The target is a bacterial protein annotated as calmodulin.

Target sequence: MARFAFIDHMRKEFIFEITDQAKIDKARNILSGNEPHEVHVMGRIVKRPVSYNPGWSFHLDPATISFFAVAIEVCDASVSYVEDHLDEACGAFLPGCHWCPWSSKLTREVAEG

Starting antibody Fv, numbered sequentially along each chain: VH: QVQLQQSGPELVRPGVSVKISCKGSGYTFINHNIHWVKQSHAKSLEWIGVFSPYIDLPNYNQKFKGRATMTVDKSSSTAYMELARLTSEDSAIYYCARTNGPIDFRKGLNYWGQGTSVTVSS VL: DIVLTQSPASLAVSLGQRATISCRASESVYDRGLNYLNWFQQKPGQPPKLLISAASYRASGVPARFIGSGSGTDFSLNIHPVEEDDTAMYFCQQAKLYPYTFGGGTKLEIK

Backbone model:
Amino acid sequence: MARFAFIDHMRKEFIFEITDQAKIDKARNILSGNEPHEVHVMGRIVKRPVSYNPGWSFHLDPATISFFAVAIEVCDASVSYVEDHLDEACGAFLPGCHWCPWSSKLTREVAEG
Amino acid sequence: QVQLQQSGPELVRPGVSVKISCKGSGYTFINHNIHWVKQSHAKSLEWIGVFSPYIDLPNYNQKFKGRATMTVDKSSSTAYMELARLTSEDSAIYYCARTNGPIDFRKGLNYWGQGTSVTVSS
Amino acid sequence: DIVLTQSPASLAVSLGQRATISCRASESVYDRGLNYLNWFQQKPGQPPKLLISAASYRASGVPARFIGSGSGTDFSLNIHPVEEDDTAMYFCQQAKLYPYTFGGGTKLEIK
Repeated sequence: MARFAFIDHMRKEFIFEITDQAKIDKARNILSGNEPHEVHVMGRIVKRPVSYNPGWSFHLDPATISFFAVAIEVCDASVSYVEDHLDEACGAFLPGCHWCPWSSKLTREVAEG
Repeated sequence: QVQLQQSGPELVRPGVSVKISCKGSGYTFINHNIHWVKQSHAKSLEWIGVFSPYIDLPNYNQKFKGRATMTVDKSSSTAYMELARLTSEDSAIYYCARTNGPIDFRKGLNYWGQGTSVTVSS
Repeated sequence: DIVLTQSPASLAVSLGQRATISCRASESVYDRGLNYLNWFQQKPGQPPKLLISAASYRASGVPARFIGSGSGTDFSLNIHPVEEDDTAMYFCQQAKLYPYTFGGGTKLEIK
């Protein structure tokens, strides 16, 4: 497993874990510039905090991480918007717990990841 | 040429369902969201919802949730909207619409189907 | 829901003059550098036709005499010079938040 950070358009940092080795490799290719198209982060949220993602009341399920290139819209929200509407999430807001923040930009691999 | 071709007019009785189709051609169907819009009068436009074929995910206007069901058939590049438990208030023209491109952040609805007239008679 | 209030409800304008249609949103439609306010034209028996997206961006094939402007909550569509073909209904629509919402429409007639 490995951990990575992204920022959104509000410059809020969000740390997530990836368990799938192919997705870990893809995250590293995104950071190095070898993957320039599918660069945005998506996955399913879990409505509980986790120690490696401080400051937020939710995290991404490490088994569901994927990367995308097209504006999906249906699951798009900023990190702060999800935090502020977390009680509504996984219903009409973020149906199926899917979250696809279009403005997400990978910034770094987290040490001891 | 991008085209959205809708199914023909429907005349139905109250309490039944109607299922409207919207066939997309001239583009890569799964890369573009399909929106559904109701027009009851010349001045009354209502957004029903949007469907993303990319991840098979709908978002409904709460006004229509529980009565409207949006689906797609990717193999035929066709979107569907089914509306249940119809009343006379559901008599309207129903449109499907699509944005210009998968990366166009301006969110304009550039392409529209011709509309499907639904008449609910008592 | 974001409520859009269009004015006027109807407008009669002489050929060659300027038509101005306003749209006011109950809350800002600004997000991430764009104002998500679209304008549509609709003629009888036809679907809506996109004129302007993101407040000021003309759709392909739309004449330069259609100009969208505004930001935040206050927007306008200007048509100058008005031509015979501009007789139609005009709608604003916001695409910032679900559910997307439409204004009540403005009927433009050429006198």

All structures and binding effects here come from computer modelling rather than measurement.

## Mutant 1: VH 31

What does N31L do in CDR-H1?

Result: It is predicted to destabilize the complex. VH Asn31 only grazes target Val70, yet with leucine the model cannot place the antibody confidently. So faint a contact does not explain the loss, and the starting design remains the baseline.

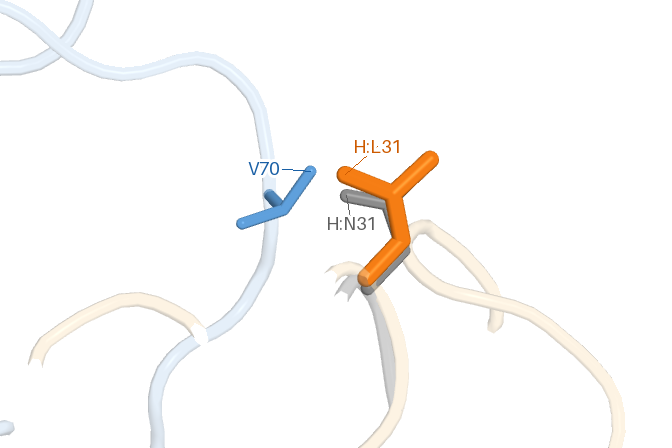
VH N31L near target Val70, with the old side chain gray, the new one orange and the target blue. Dashes in these pictures mark polar contacts in a single prediction; the text goes by what most predictions agree on, which may be fewer bonds.

## Mutant 2: VH 54 and 58

How do Y54V and P58R fare in CDR-H2?

Result: The calculation strongly disfavors them, and no reliable pose emerges. VH Tyr54 normally lies against target Phe68, Val70 and Ile72, a hydrophobic patch that valine may be too small to cover. VH Pro58 hardly meets the target, but removing it could loosen the loop.

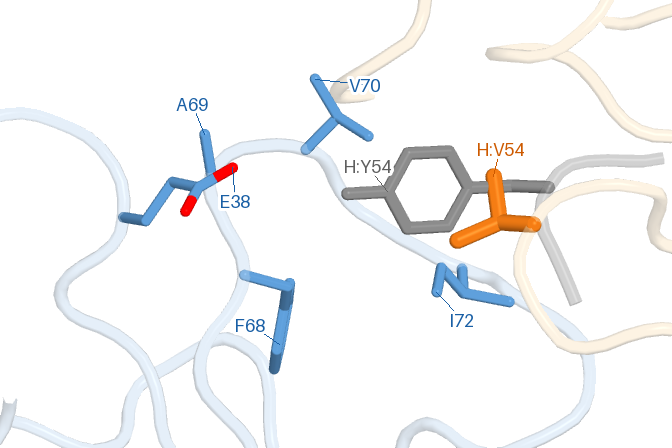
VH Y54V with target Phe68, Val70 and Ile72.

## Mutant 3: VH 54, 57, 59 and VL 98

What about VH Y54F, L57F and N59A with VL Y98I?

Result: Affinity is expected to fall sharply, and the docking becomes uncertain. In the baseline, VH Leu57 nestles against target Val74, Cys75, Pro95 and His98, where a rigid ring may fit poorly. The mutant also loses the VH Tyr54 hydroxyl and the VH Asn59 amide that bonds to target Ala92's backbone, so no single cause stands out.

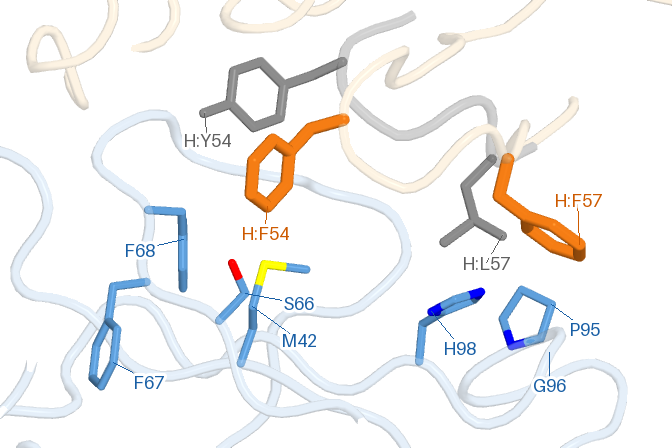
VH Y54F and L57F with target Phe68, Pro95 and His98.

## Mutant 4: VH 50, 54 and VL 98, 100

What follows from VH V50L and Y54R plus VL Y98L and Y100I?

Result: The complex is predicted to be greatly destabilized, with no convincing pose. VH Val50 and both CDR-L3 tyrosines only skim target Glu73 or Val74. Trading VH Tyr54's ring for a charge on the hydrophobic patch is a plausible, though unproven, cause.

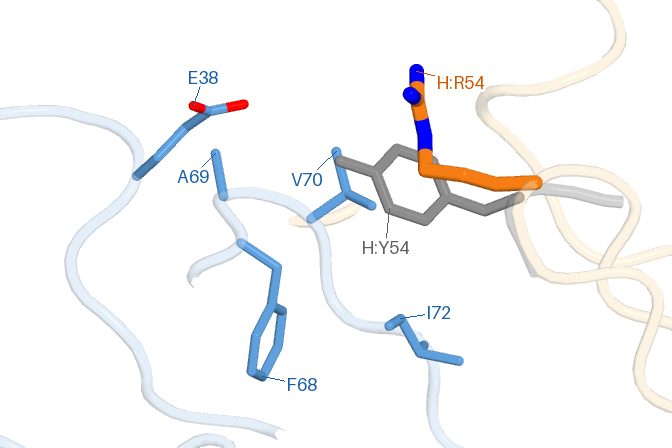
VH Y54R, overlaid on the baseline pose, with target Phe68, Val70 and Ile72.

## Mutant 5: VH 57 and 103

What happens with L57T and I103V?

Result: A large drop in affinity is expected. Both replacements shorten contacting side chains: VH Leu57 by target Pro95 and His98, and VH Ile103, in CDR-H3, on target Trp102. The model finds no dependable pose, so what each new residue touches is unknown.

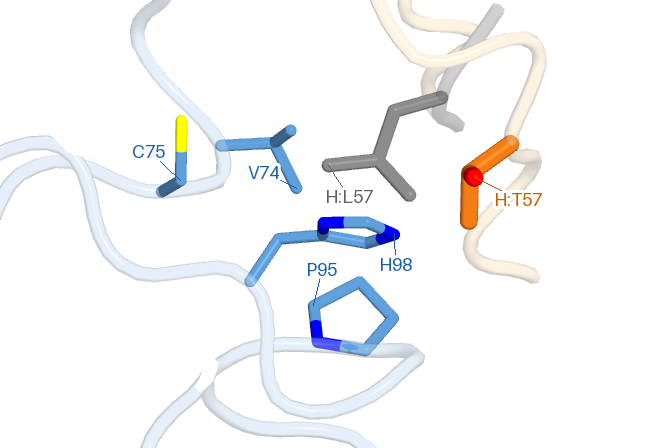
VH L57T with target Val74, Cys75, Pro95 and His98.

## Mutant 6: VH 31 and VL 100

How does VH N31D combine with VL Y100L?

Result: The pair is heavily disfavored by the calculation, and the binding mode is unresolved. The original residues just brush target Val70 and Glu73, respectively, so lost contacts offer little explanation.

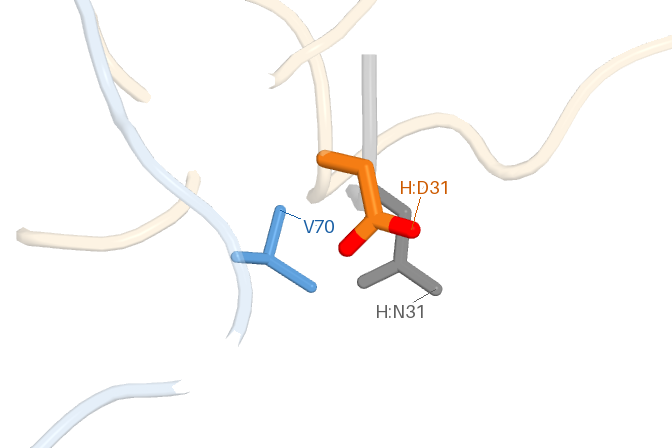
VH N31D beside target Val70.

## Mutant 7: VH 52 and 59

What is the effect of S52D and N59K in CDR-H2?

Result: They are predicted to destabilize the complex severely, leaving no trustworthy pose. VH Ser52 sits at the edge of target Ile72 and Val74, where burying a carboxylate could be costly. N59K also replaces the amide that bonds to target Ala92's backbone with a long, charged side chain.

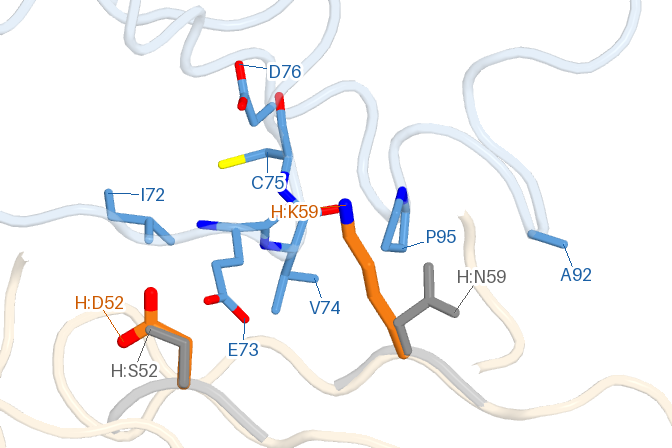
VH S52D and N59K, overlaid on the baseline pose, with target Ile72, Val74 and Ala92.

## Mutant 8: VH 33 and 105

What do N33E in CDR-H1 and F105D in CDR-H3 do together?

Result: They are expected to enhance affinity, and this becomes the baseline. VH Asn33 hydrogen-bonds to target Glu73 and the Ile72 backbone. The longer glutamate rests against both residues and bonds to the backbone of Glu73 and Val74, while VH Lys107 gains a salt bridge to Glu73.

These gains apparently outweigh two losses: VH Asp105 does not maintain phenylalanine's contact with target Trp102, and VH Pro102 loses its backbone bond to target Ala71.

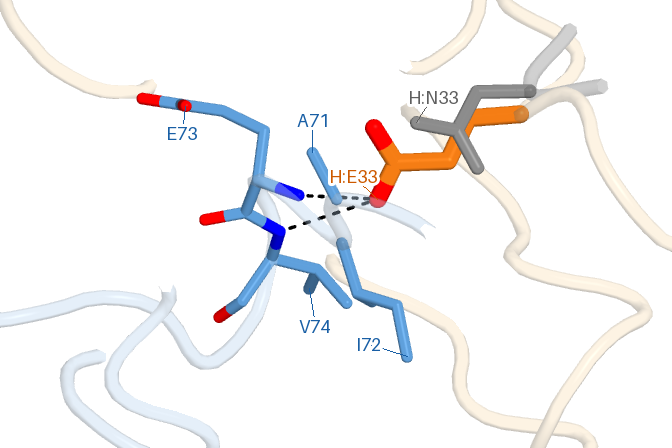
VH N33E with target Ile72, Glu73 and Val74.

## Mutant 9: VH 54 and 57

How does the complex respond to Y54K and L57M?

Result: The calculation disfavors them. VH Tyr54 covers target Phe68, Val70 and Ile72 and, in this baseline, bonds to the Ala69 backbone, whereas lysine keeps only Ile72. VH Met57 retains target Pro95 and picks up Gly96 but leaves Val74, Cys75 and His98. New packing by VH Ser52 and Ile55 seems too little to compensate.

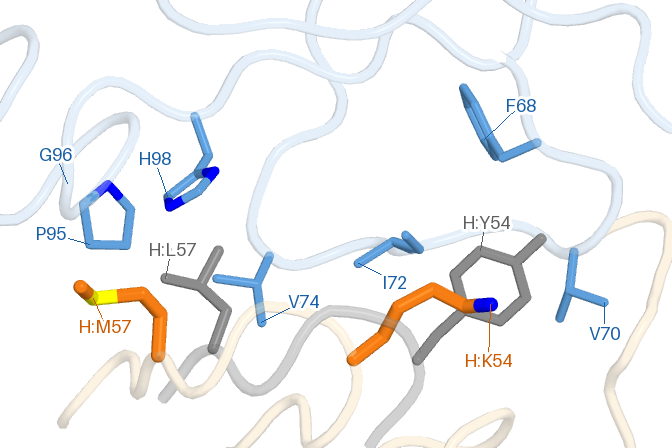
VH L57M and Y54K with target Phe68, Ile72, Pro95 and Gly96.

## Mutant 10: VH 33 and 103

What comes of E33L with I103Y?

Result: Expected affinity is greatly reduced, and the model cannot settle on a pose. Leucine cannot make VH Glu33's side-chain hydrogen bonds to the target backbone, a likely cost. Tyrosine also adds bulk where VH Ile103 now only grazes target Trp102.

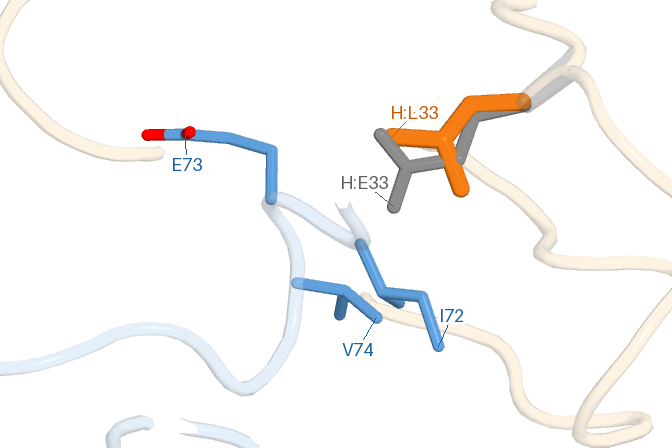
VH E33L, overlaid on the baseline pose, with target Ile72, Glu73 and Val74.

## Mutant 11: VH 107 and VL 98

Where do VH K107R and VL Y98K lead?

Result: They are predicted to stabilize the complex substantially, and both carry forward. VH Arg107 still leans on target Glu73, but its salt bridge moves to Asp76. VL Lys98 trades tyrosine's packing on target Val74 for a hydrogen bond to the Glu73 backbone. Both cations plausibly suit this acidic loop.

Elsewhere, VH Pro102 regains its bond to target Ala71, VH Ser52 and Ile55 close on Val74, and VH Leu57 releases Val74 and Pro95.

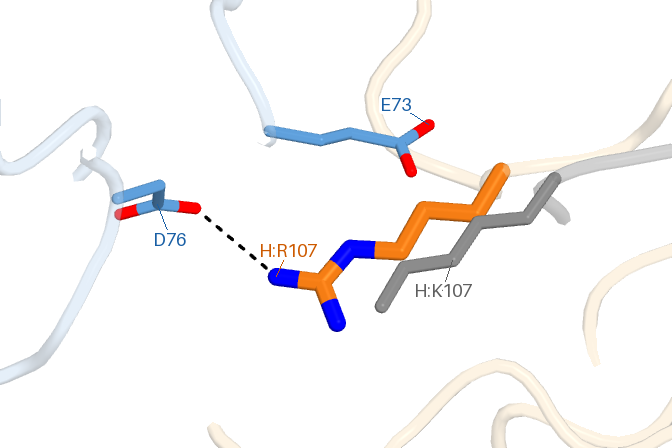
VH K107R with target Glu73 and Asp76.

## Mutant 12: VL 100

What does Y100R do alone in CDR-L3?

Result: It is expected to enhance affinity and joins the baseline. VL Tyr100's hydrogen bond to target Glu73 becomes a salt bridge. Since nothing else is replaced, this is the clearest evidence that positive charge suits this spot.

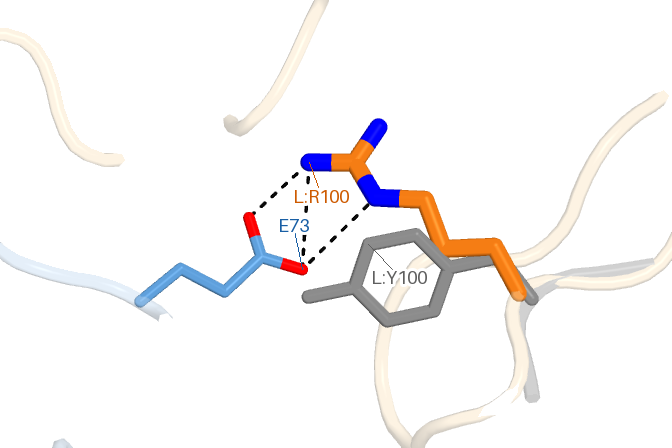
VL Y100R facing target Glu73.

## Mutant 13: VH 30, 31, 59 and 103

How do I30T, N31Q, N59A and I103S fare as a set?

Result: The calculation favors them, and all four are kept. VH Ala59 stays against target Val74 but loses the bond to Ala92, while VH Ser103 still touches target Trp102. VH Gln31 eases away from target Val70, and VH position 30 has no lasting contact before or after. These contacts do not explain the gain, but they suggest the Ala92 bond is dispensable here.

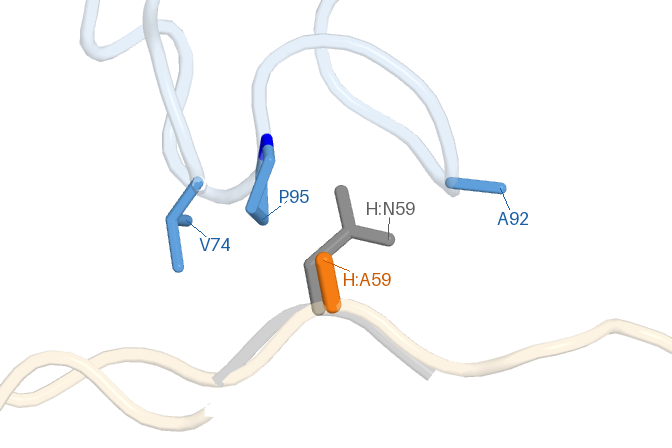
VH N59A with target Val74, Ala92 and Pro95.

## Mutant 14: VH 31, 55, 104 and VL 32

What about VH Q31L, I55V and D104L with VL R32G?

Result: Affinity is expected to decline. VH Val55 keeps target Ile72 but loses Val74 and Cys75. In CDR-L1, glycine removes VL Arg32's salt bridge to target Asp76 and most of its contact with His9. Both leucines remain peripheral, and CDR-H3 loosens its hold on target Trp102 and Glu73. Any of these losses could contribute.

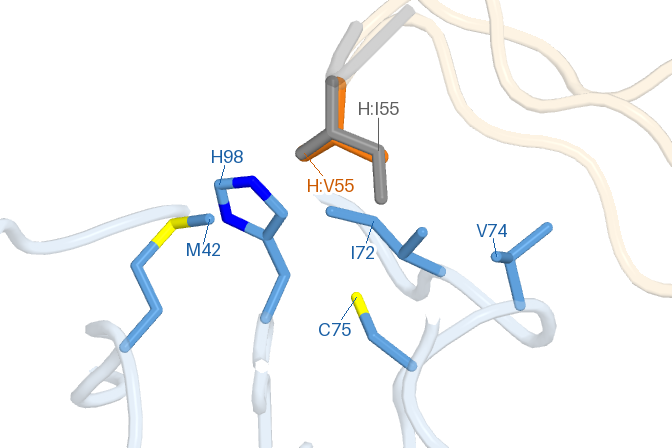
VH I55V with target Ile72, Val74 and Cys75.

## Mutant 15: VH 103 and 105

What changes with S103L and D105Q in CDR-H3?

Result: The complex is predicted to be less stable. Both new side chains rest on target Trp102, but glutamine lacks the hydrogen bond that VH Asp105 makes to it in the current baseline. That loss may outweigh a new contact between VL Leu97 and target Tyr81.

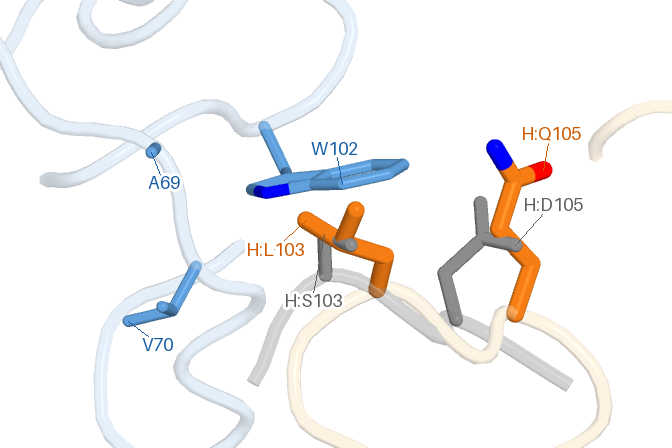
VH S103L and D105Q with target Val70 and Trp102.

## Mutant 16: VH 52, 105 and VL 95, 98

How do VH S52D and D105N fare with VL A95V and K98R?

Result: They are strongly disfavored by the calculation, and no clear pose survives. As in mutant 7, S52D puts a charge beside target Val74. The other replacements alter VH Asp105, which bonds to target Trp102, VL Lys98, which bonds to the Glu73 backbone, and nearby VL Ala95. Their effects cannot be separated.

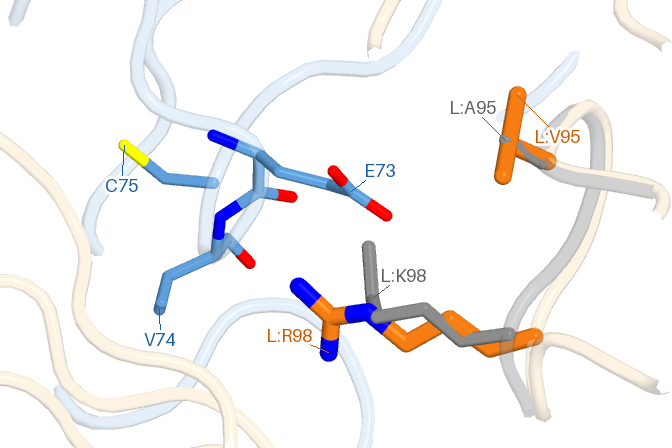
VL K98R and A95V, overlaid on the baseline pose, with target Glu73 and Val74.

## What the predictions favor

Mutant 13 is the best design overall, with a confidently modelled interface and far better predicted binding than the start. It carries VH I30T, N31Q, N33E, N59A, I103S, F105D and K107R, plus VL Y98K and Y100R.

Final sequence: VH: QVQLQQSGPELVRPGVSVKISCKGSGYTFTQHEIHWVKQSHAKSLEWIGVFSPYIDLPAYNQKFKGRATMTVDKSSSTAYMELARLTSEDSAIYYCARTNGPSDDRRGLNYWGQGTSVTVSS VL: DIVLTQSPASLAVSLGQRATISCRASESVYDRGLNYLNWFQQKPGQPPKLLISAASYRASGVPARFIGSGSGTDFSLNIHPVEEDDTAMYFCQQAKLKPRTFGGGTKLEIK

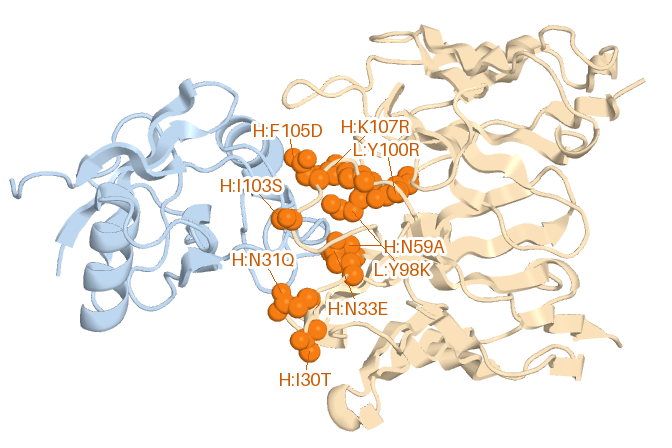
The final complex, with the target pale blue, the antibody pale orange and the replaced side chains as orange spheres.

The predictions favor gripping the target's Val70 to Asp76 loop with complementary chemistries. Its hydrophobic residues and neighboring Phe68 suit tyrosine at VH 54 and isoleucine at VH 55, with small residues at VH 50, 52 and 59 and leucine at VH 57 against His98. Its backbone takes hydrogen bonds from VH Glu33, VH Pro102's main chain and VL Lys98.

Its acids suit arginine: VL 100 for Glu73, and VH 107 and VL 32 for Asp76. These cations may also offset the like charges of VH Glu33 and target Glu73. Outside this loop, VH Ser103 and Asp105 meet target Trp102, while VL Asp31 and Arg32 meet His9.

The calculations argue against leucine at VH 31 and, less directly because other replacements came along, against replacing VH Tyr54 or Leu57, putting aspartate at VH 52, or stripping the polar groups from VH Glu33 and VL Arg32.